# Fitting a nanobody to a DUF4288 protein

The surface this nanobody covers has three parts: a helical stretch where glutamates lie among hydrophobic side chains, a proline-rich loop, and a strand whose backbone is open to hydrogen bonding. It belongs to our target, a DUF4288 domain-containing protein from Alphaproteobacteria.

Target: MAWYRLFACGEDFPVILDNNVEIVGFYTTRYIEAPTQGEAEALCSELLFEDEDLQPPPGDWSDLQSRIVFEEVEQVAEPVDIDDNFSFFPMDESDEEDY

Starting nanobody: QVQLVETGGGLVQPGGSLRLSCTASGFTLSDAALRWVRQAPGKGLEWLSGIRAYDGAITYADSVKGRFTISRDNAKNTLYLQMNSLQPDDTAVYFCAATIIILGPSGTVDWKFFYWGQGTQVTVSS

This is the structural model for those sequences.
């Protein structure tokens, strides 16, 4: 077991913002205790799936390819107590409104 | 064809129980991250419970912990939500949802196949 600091970038996640469905990206930093880096990445992904702020709305999202990229993973001696908030940003979309 | 179908909703009196079922076709539930979500009239979505794909761990929202039980029957490819001690505040449309989480090369994870059922109505009223 070791502690890992994971810096994750999410791509193309459907979320509800201000009563609208939007496709967003995000950044977040998490500390995970796991046996290996690969297991830390897998567990982090599952915990992000449970996160209230990333719950996709009902709908057919089968054509959407949501992806998490762990841009930095570092084994650390101990976790740091930080906010596990998301930094959301819009992904590229058509300028036209949906009907 | 991939499909999730919820059944078991209906009208129940306060204090009553219902068991919801969610049957998957076109994919194997044991490969997926699974959850139950509800939407009460005029309110947003509320996550209730889930089963992780990675380790099979089960989690509950505080609002339902101790009253609701999630389970899965892999032989029937069916997810369940046992709901006990139902109250009027539990009135909502209940959805099951599944996501396939694919571990790619080091540093990537894809979330694919965001499948939702059509929902089943649960009404708690005397």
């Amino acid at each position: 077991m070791a502690w890992y600091r994971l810096f994750a970038c999410g791509e193309d996640f459907p979320v509800i913002l201000d009563n609208n469905v939007e496709i967003v990206g995000f950044y977040t930093t998490r500390y995970i205790e796991a046996p290996t880096q690969g297991e830390a990445e897998a567990l982090c992904s599952e915990l992000l799936f449970e996160d209230e702020d990333l719950q996709p709305p009902p709908g057919d999202w089968s054509d959407l390819q949501s992806r998490i990229v762990f841009e930095e993973v570092e084994q650390v001696a101990e976790p740091v107590d930080i906010d596990d908030n998301f930094s959301f940003f819009p992904m590229d979309e058509s300028d036209e409104e949906d009907y | 064809q991939v499909q999730l179908v919820e059944t078991g909703g209906g009208l129940v009196q306060p204090g009553g129980s219902l068991r919801l079922s969610c049957t998957a076709s076109g994919f194997t539930l044991s490969d997926a991250a699974l959850r139950w979500v509800r939407q009460a009239p005029g309110k947003g979505l509320e996550w209730l419970s889930g089963i992780r794909a990675y380790d099979g761990a089960i989690t509950y929202a505080d609002s339902v912990k101790g009253r609701f039980t999630i389970s899965r029957d892999n032989a029937k490819n069916t997810l369940y939500l046992q709901m006990n001690s139902l109250q009027p505040d539990d009135t909502a449309v209940y959805f099951c949802a599944a996501t396939i989480i694919i571990l790619g090369p080091s540093g990537t994870v894809d979330w694919k196949f965001f499948y939702w059922g059509q929902g089943t109505q649960v009404t708690v009223s005397s």

All structures and binding outcomes here are computed, not measured. Residues are numbered sequentially along each chain, not by an antibody scheme. Each design is made from the running best, initially the starting nanobody.

## 1. Gly107Pro, Asp110Tyr and Trp111Pro

After Gly107Pro, Asp110Tyr and Trp111Pro in CDR3, the third binding loop, how well does the nanobody bind? Less well than before, the prediction says.

Originally, Gly107 and Trp111 form backbone hydrogen bonds with the target's Phe70 and Ser66, while Asp110 makes a salt bridge to its Arg67. The mutant cannot be placed reliably. Proline may disrupt the backbone pairing, and tyrosine removes a charge, but we cannot separate their effects.

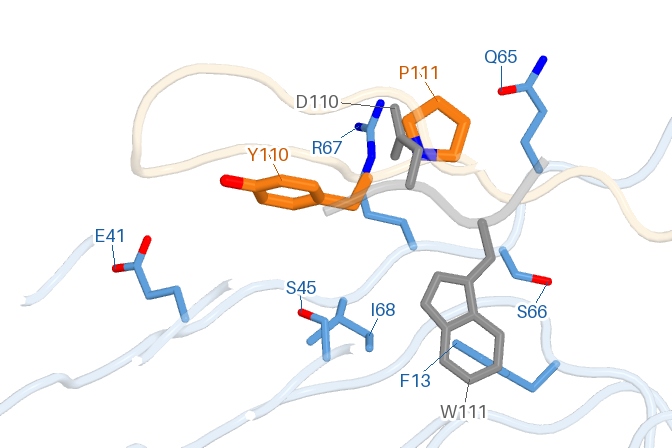
Trp111Pro and Asp110Tyr laid onto the earlier pose, with old side chains gray, new ones orange, and target residues, including Ser66 and Arg67, blue. In every panel, a dashed line is a polar contact in that particular model; the text goes by what most predictions agree on, which may be fewer bonds.

## 2. Ile101Leu, Leu103Asn and Phe113Val

Could Ile101Leu, Leu103Asn and Phe113Val in CDR3 boost affinity? No, together they are predicted to reduce it.

Ile101 and Leu103 rest against Glu46 and Ala42 of the target's helix, and Phe113 grazes its Ser62. No dependable pose emerges afterward, so a loss of hydrophobic contact is only a guess.

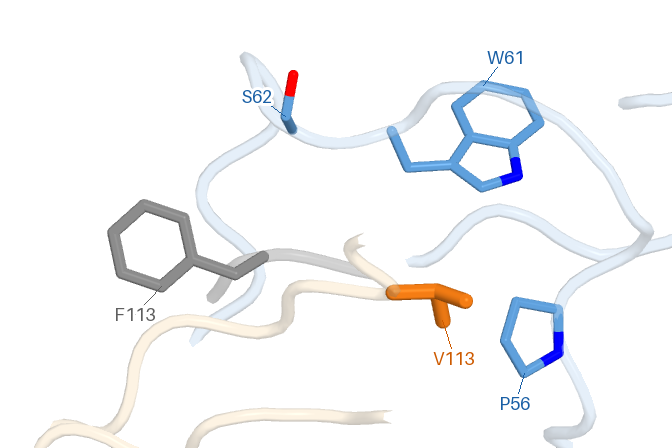
Phe113Val laid onto the earlier pose, near target residues Pro56, Trp61 and Ser62.

## 3. Gly107Tyr

Is the interaction likely to be reinforced by Gly107Tyr? No, it is predicted to stay much as it is, and glycine remains.

Tyrosine preserves the backbone bond to the target's Phe70, and the binder's Trp116 gains contact with target Pro56. There seems to be room for a ring here, but little reward.

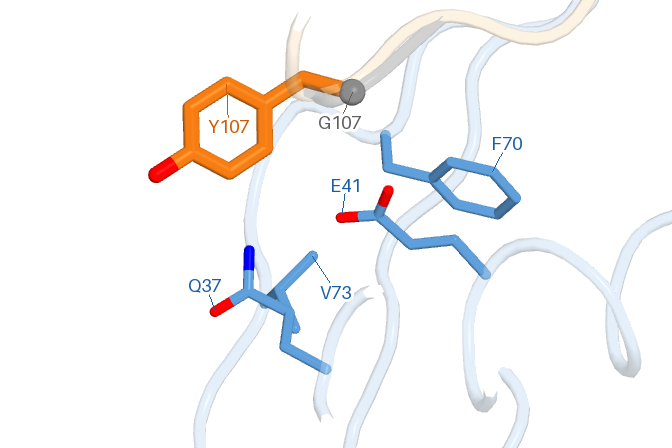
Gly107Tyr beside target residues Gln37, Glu41 and Phe70.

## 4. Trp111Pro

With Trp111Pro alone, how well should the nanobody bind? Probably less well, by the prediction.

Trp111 nestles among the target's Phe13, Leu48, Phe49 and Ile68 while pairing with the backbone of its Ser66. The mutant's pose is uncertain, but proline has neither a broad ring nor a backbone NH, so it plausibly fails at both jobs.

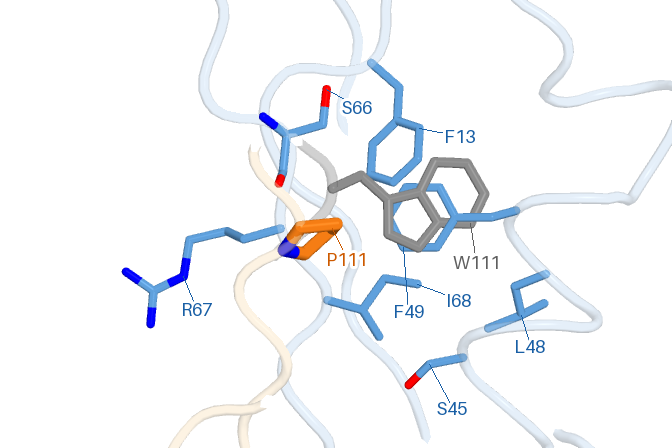
Trp111Pro among target residues Phe13, Leu48, Phe49, Ser66 and Ile68.

## 5. Lys112Glu

Could Lys112Glu in CDR3 strengthen binding? No, predicted binding stays about level, and lysine is kept.

Lys112 hydrogen-bonds to the target's Gln65. We have no trustworthy pose for the glutamate, but tolerance of a charge reversal suggests that the positive charge contributes little.

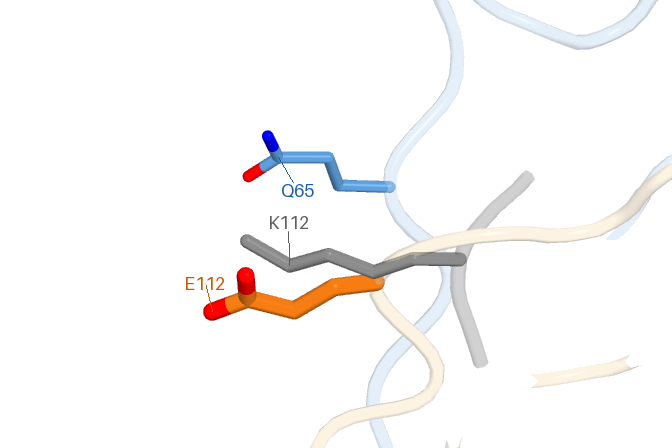
Lys112Glu beside the target's Gln65.

## 6. Tyr54Leu, Asp110Asn and Phe113Trp

Will Tyr54Leu in CDR2, with Asp110Asn and Phe113Trp in CDR3, reinforce the interaction? Yes, it is predicted to be stronger, and all three enter the running best.

Leu54 keeps tyrosine's contacts with the target's Ala42 and Leu43 but loses the hydrogen bond to its Glu39. Asn110 trades the salt bridge with target Arg67 for a hydrogen bond to Gln65. Where phenylalanine hardly reached the target, Trp113 lies against its Phe49, Pro56 and Trp61 and hydrogen-bonds to its Ser66. A larger ring bearing an NH suits that mixed surface, though no single mutation can claim the gain.

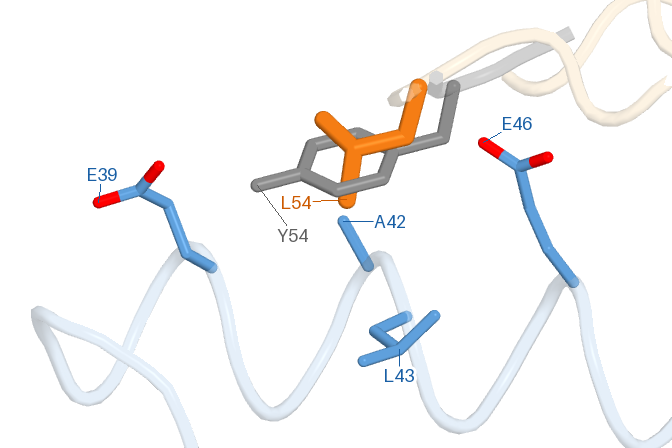
Tyr54Leu with target residues Glu39, Ala42, Leu43 and Glu46.

## 7. Arg35Tyr

After Arg35Tyr in CDR1, how does binding fare? It is expected to weaken.

Arg35 touches the target's Phe49 and hydrogen-bonds to its Gln55. A rigid ring may be unable to copy that flexible reach, although the mutant's placement is too uncertain to tell.

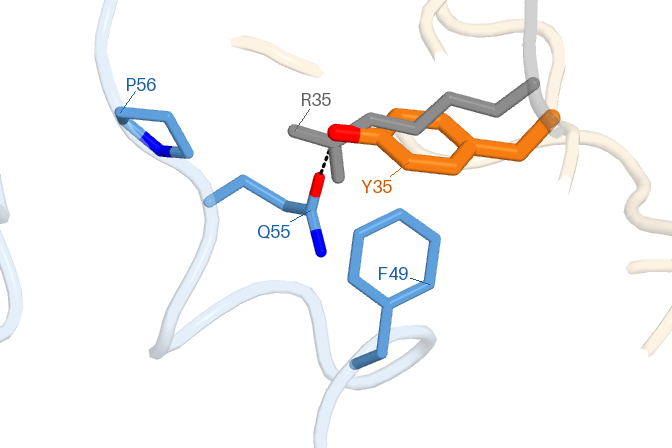
Arg35Tyr near target residues Phe49, Gln55 and Pro56.

## 8. Gly107Ser

Could Gly107Ser raise affinity? No, computed binding holds about level, so glycine stays.

Gly107 uses its backbone to bond with the target's Glu41 and Phe70. Serine hydrogen-bonds to the former and leans on the latter. Elsewhere, Trp111 gains contact with target Ser66 while Leu103 leaves target Ala42, so small changes may cancel.

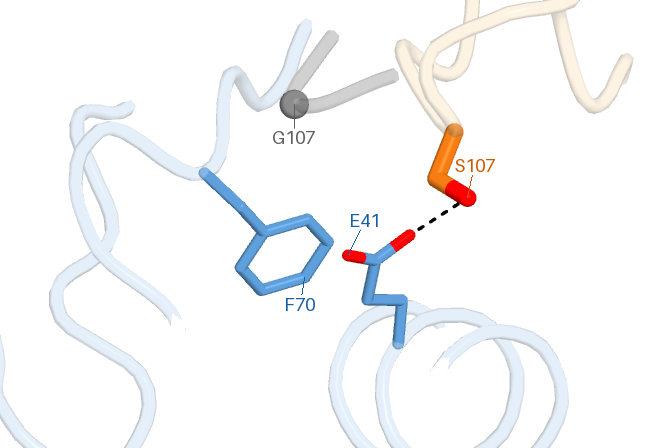
Gly107Ser near target residues Glu41 and Phe70, with the old binder laid onto the new pose.

## 9. Gly56Asp

Is Gly56Asp in CDR2 likely to reinforce the interaction? Yes, predicted binding improves, and this becomes the running best.

Neither glycine nor aspartate makes lasting contact with the target. The binder's Trp113 gains contacts with target Pro14, Leu64 and Ser66, so the effect may be indirect, but the contacts do not explain how.

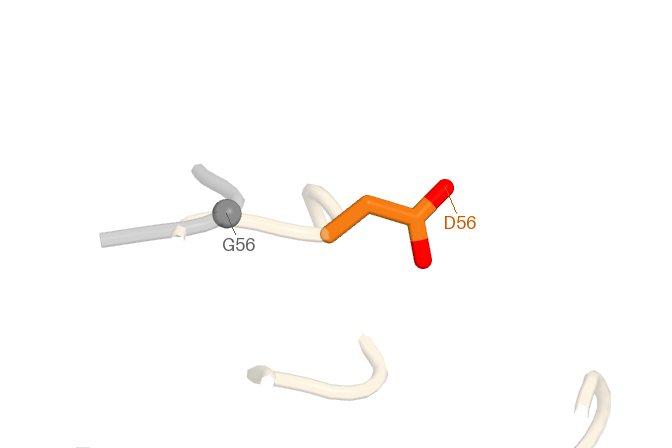
Gly56Asp, with no target residue close enough to be drawn.

## 10. Trp111Gly

After Trp111Gly, how well does the nanobody hold on? Less well, in the prediction.

Tryptophan's hydrophobic contacts and backbone pairing disappear, leaving glycine just brushing the target's Gln65 and Ser66. The binder's Ala33 and Arg35 also lose target Phe49. Since flexible glycine and rigid proline both fare worse, the missing ring is the likeliest common cause.

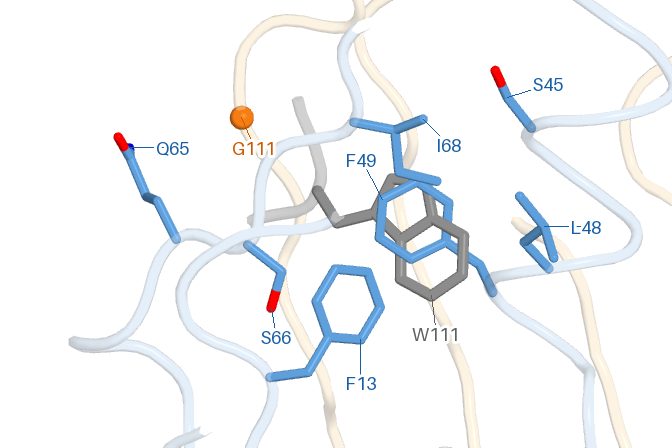
Trp111Gly with target residues Phe13, Phe49, Gln65 and Ser66.

## 11. Thr99Met

Could Thr99Met, at the base of CDR3, boost affinity? No, it is predicted to lower it.

Both side chains meet the target's Phe49. With methionine, however, the binder's Trp47 and Thr59 lose a contact and a hydrogen bond, respectively, to target Glu50, and Trp113 loses target Pro14. The longer chain may nudge the surfaces apart.

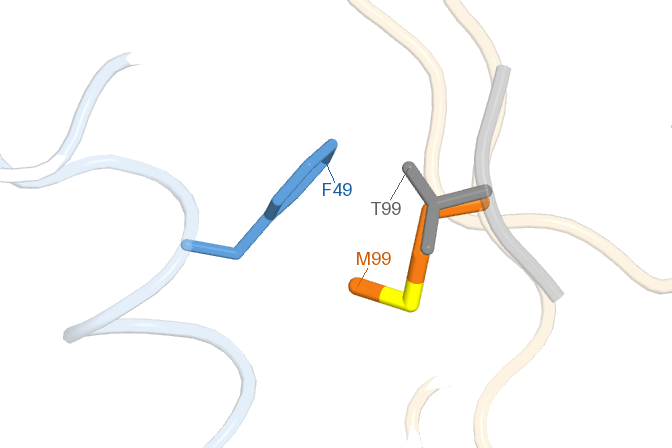
Thr99Met beside the target's Phe49.

## 12. Asn110Tyr

Should Asn110Tyr reinforce the interaction? No, the modelled interaction is undermined.

Tyrosine keeps asparagine's contact with the target's Gln65 and adds its Arg67. Other contacts appear too, but the binder's Arg52 loses its salt bridge to target Glu50, and Gly107 its hydrogen bond to target Glu41. Those polar losses may outweigh the added packing.

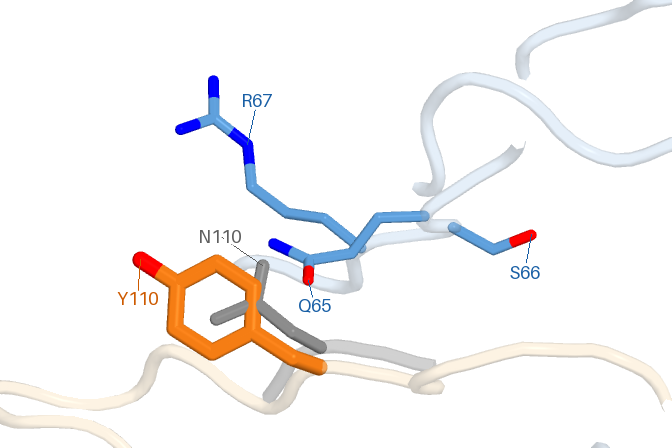
Asn110Tyr along target residues Gln65, Ser66 and Arg67.

## 13. Gly107Pro, Asn110Tyr and Trp113Asn

How good is binding after Gly107Pro, Asn110Tyr and Trp113Asn? It is predicted to be poorer.

Pro107 retains the backbone bond to target Phe70 but not to Glu41, and Tyr110 again meets target Gln65 and Arg67. Asn113 only skims the target's loop, giving up tryptophan's spread across Phe13, Pro14, Pro56 and Trp61. That looks costly, but Asn110Tyr is already unfavorable alone.

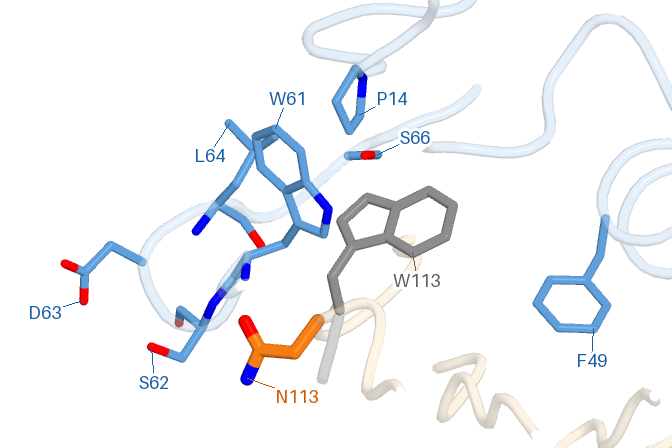
Trp113Asn near target residues Pro14, Trp61, Ser62 and Leu64.

## 14. Thr99Leu

Could Thr99Leu tighten binding? No, it is expected to loosen it.

Leucine keeps threonine's contact with the target's Phe49, yet the binder's Trp47 and Thr59 again lose their hold on target Glu50. Leucine and methionine agree, suggesting that this site prefers threonine's compact shape or its hydroxyl.

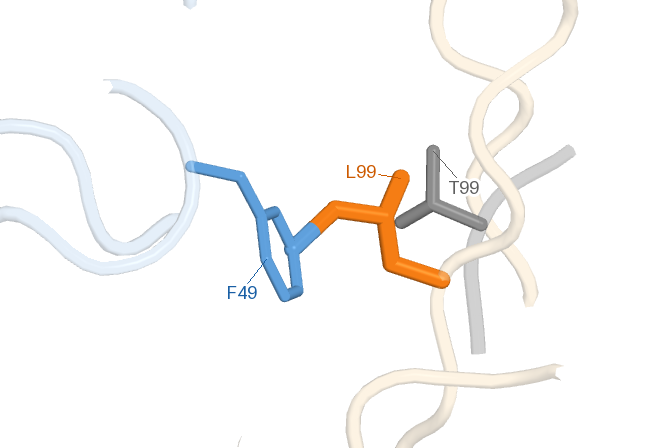
Thr99Leu beside the target's Phe49.

## 15. Lys112Gly

Is the interaction likely to be reinforced by Lys112Gly? Yes, the predicted gain is large, and this becomes the running best.

Lysine by now scarcely reaches the target's Leu64. Glycine instead pairs with the backbone of target Ser66, formerly Trp111's partner, and the pose shifts. Asn110 pairs with target Ile68, originally Val109's partner, so the strand pairing has slipped by one residue. Trp111 now lies against target Gln65 and Arg67, while the binder's Ala33, Arg52 and Ala53 gather at target Glu50.

Glutamate here made little difference, so glycine's backbone freedom or small size is a better explanation than the loss of positive charge.

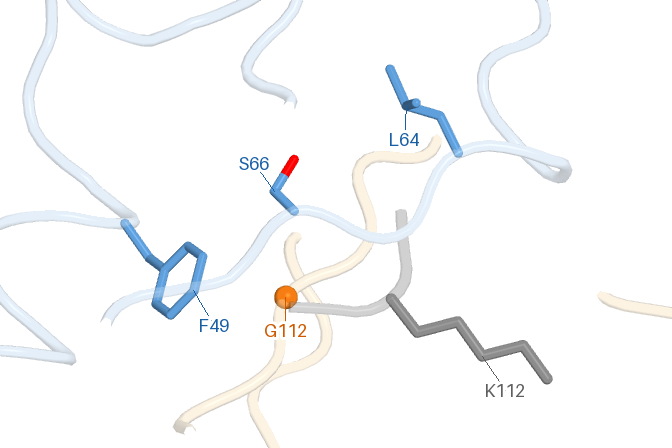
Lys112Gly with target residues Phe49, Leu64 and Ser66.

## 16. Gly107Pro, Asn110Phe and Trp113Ser

After Gly107Pro, Asn110Phe and Trp113Ser, how well does the nanobody bind? Less well than the running best, as computed.

Pro107, lacking a backbone NH, loses glycine's bond to the target's Glu41, and neighboring Ser106 lets go too. Phe110 keeps the backbone pairing and covers more of the target's helix, but sacrifices the hydrogen bond to its Ser45. Ser113 retains little of tryptophan's contact with target Gln65. Any of these losses could contribute.

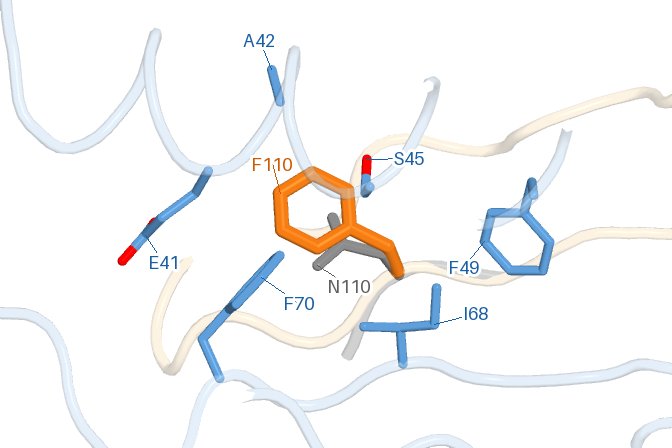
Asn110Phe among target residues Glu41, Ala42, Ser45, Ile68 and Phe70.

## 17. Ile51Glu

Could Ile51Glu in CDR2 boost affinity? No, predicted binding falls sharply.

Ile51 has only glancing contact with the target's Glu50, and the mutant finds no reliable pose. This isoleucine usually points into a nanobody's core, so a charge might disturb the fold, or it might repel the acidic helix. The contacts cannot decide.

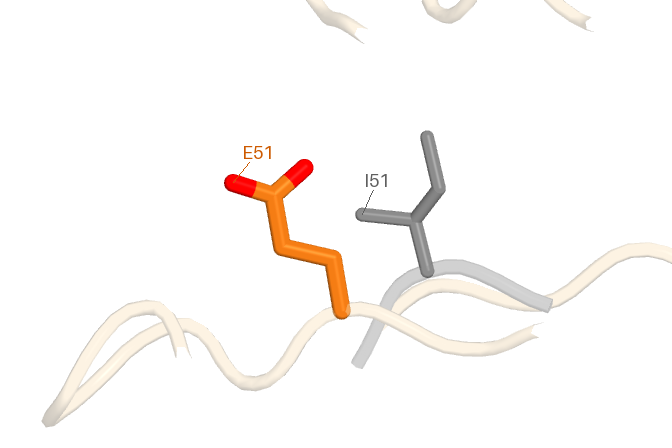
Ile51Glu, with no target residue near enough to show.

## 18. Phe114Asp

Will Phe114Asp in CDR3 reinforce the interaction? No, it is predicted to undermine it severely.

Phe114 sits against the target's Phe13, Pro14 and Pro56. The mutant cannot be positioned with confidence, but a short, charged side chain is presumably a poor substitute on such a nonpolar patch.

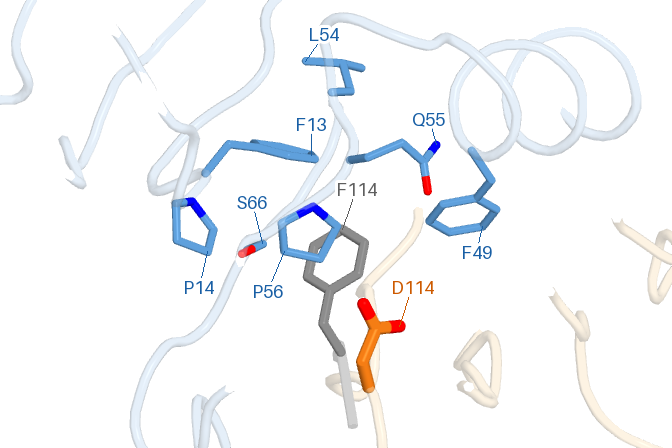
Phe114Asp with target residues Phe13, Pro14, Phe49 and Pro56.

## 19. Leu54Tyr, Gly107Pro and Trp113Phe

After Leu54Tyr, Gly107Pro and Trp113Phe, where does binding stand? It is predicted to be weaker.

Tyr54 meets the target's Leu43 and Glu46 just as leucine does. Pro107 again loses the bond to target Glu41, and Phe113 has only a faint version of tryptophan's contact with target Gln65. These two losses are plausible causes, though neither is isolated.

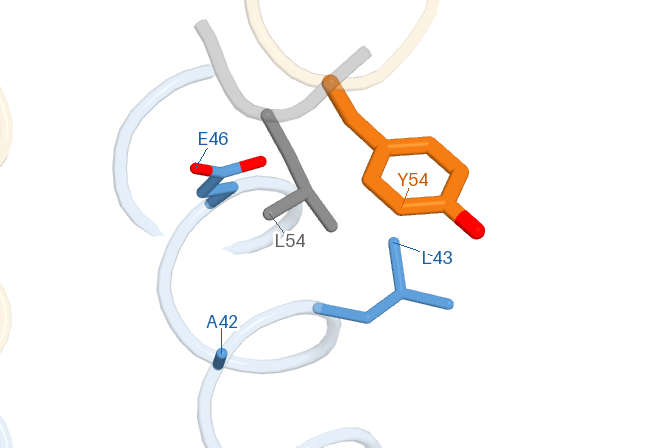
Leu54Tyr beside target residues Ala42, Leu43 and Glu46.

## What does this target want from a binder?

Design 15 is the best overall, predicted to bind far better than the start and modelled with a confident interface. It carries Tyr54Leu, Gly56Asp, Asp110Asn, Lys112Gly and Phe113Trp.

Final nanobody: QVQLVETGGGLVQPGGSLRLSCTASGFTLSDAALRWVRQAPGKGLEWLSGIRALDDAITYADSVKGRFTISRDNAKNTLYLQMNSLQPDDTAVYFCAATIIILGPSGTVNWGWFYWGQGTQVTVSS

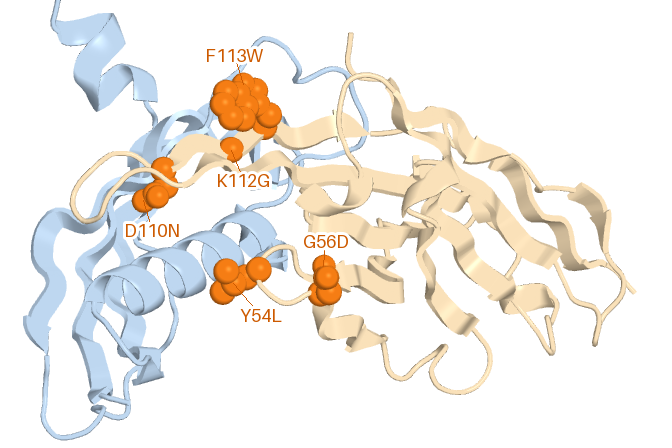
The whole final complex, with the target pale blue, the binder pale orange, and side chains that differ from the start as orange spheres.

Along the target's strand, the predictions favor backbone pairing from CDR3: glycine at 112 opposite target Ser66, and asparagine at 110 opposite target Ile68, where it can also hydrogen-bond to Ser45. Over the target's Phe13, Pro14 and proline-rich loop, they favor hydrophobic cover from the binder's Phe114, supported by framework Leu45, Phe95 and Trp116. Binder Arg35 adds a hydrogen bond to target Gln55.

Against the helical stretch, the favored binder places nonpolar Leu54, Ile101 and Leu103, while Ala53, Ser106 and Gly107 hydrogen-bond to target glutamates. Aspartate at binder position 56 is favored without direct contact. Both Trp111 and Trp113 are retained, though the evidence for the first predates the pose shift and the second is never changed alone.

The predictions argue most strongly against acidic replacements for the binder's Ile51 and Phe114. They also disfavor longer hydrophobic side chains at 99, tyrosine at 35 or 110, and proline or glycine at 111, all tested before the pose shifted. Proline at 107 appears only in losing combinations, so it remains suspect without being singled out.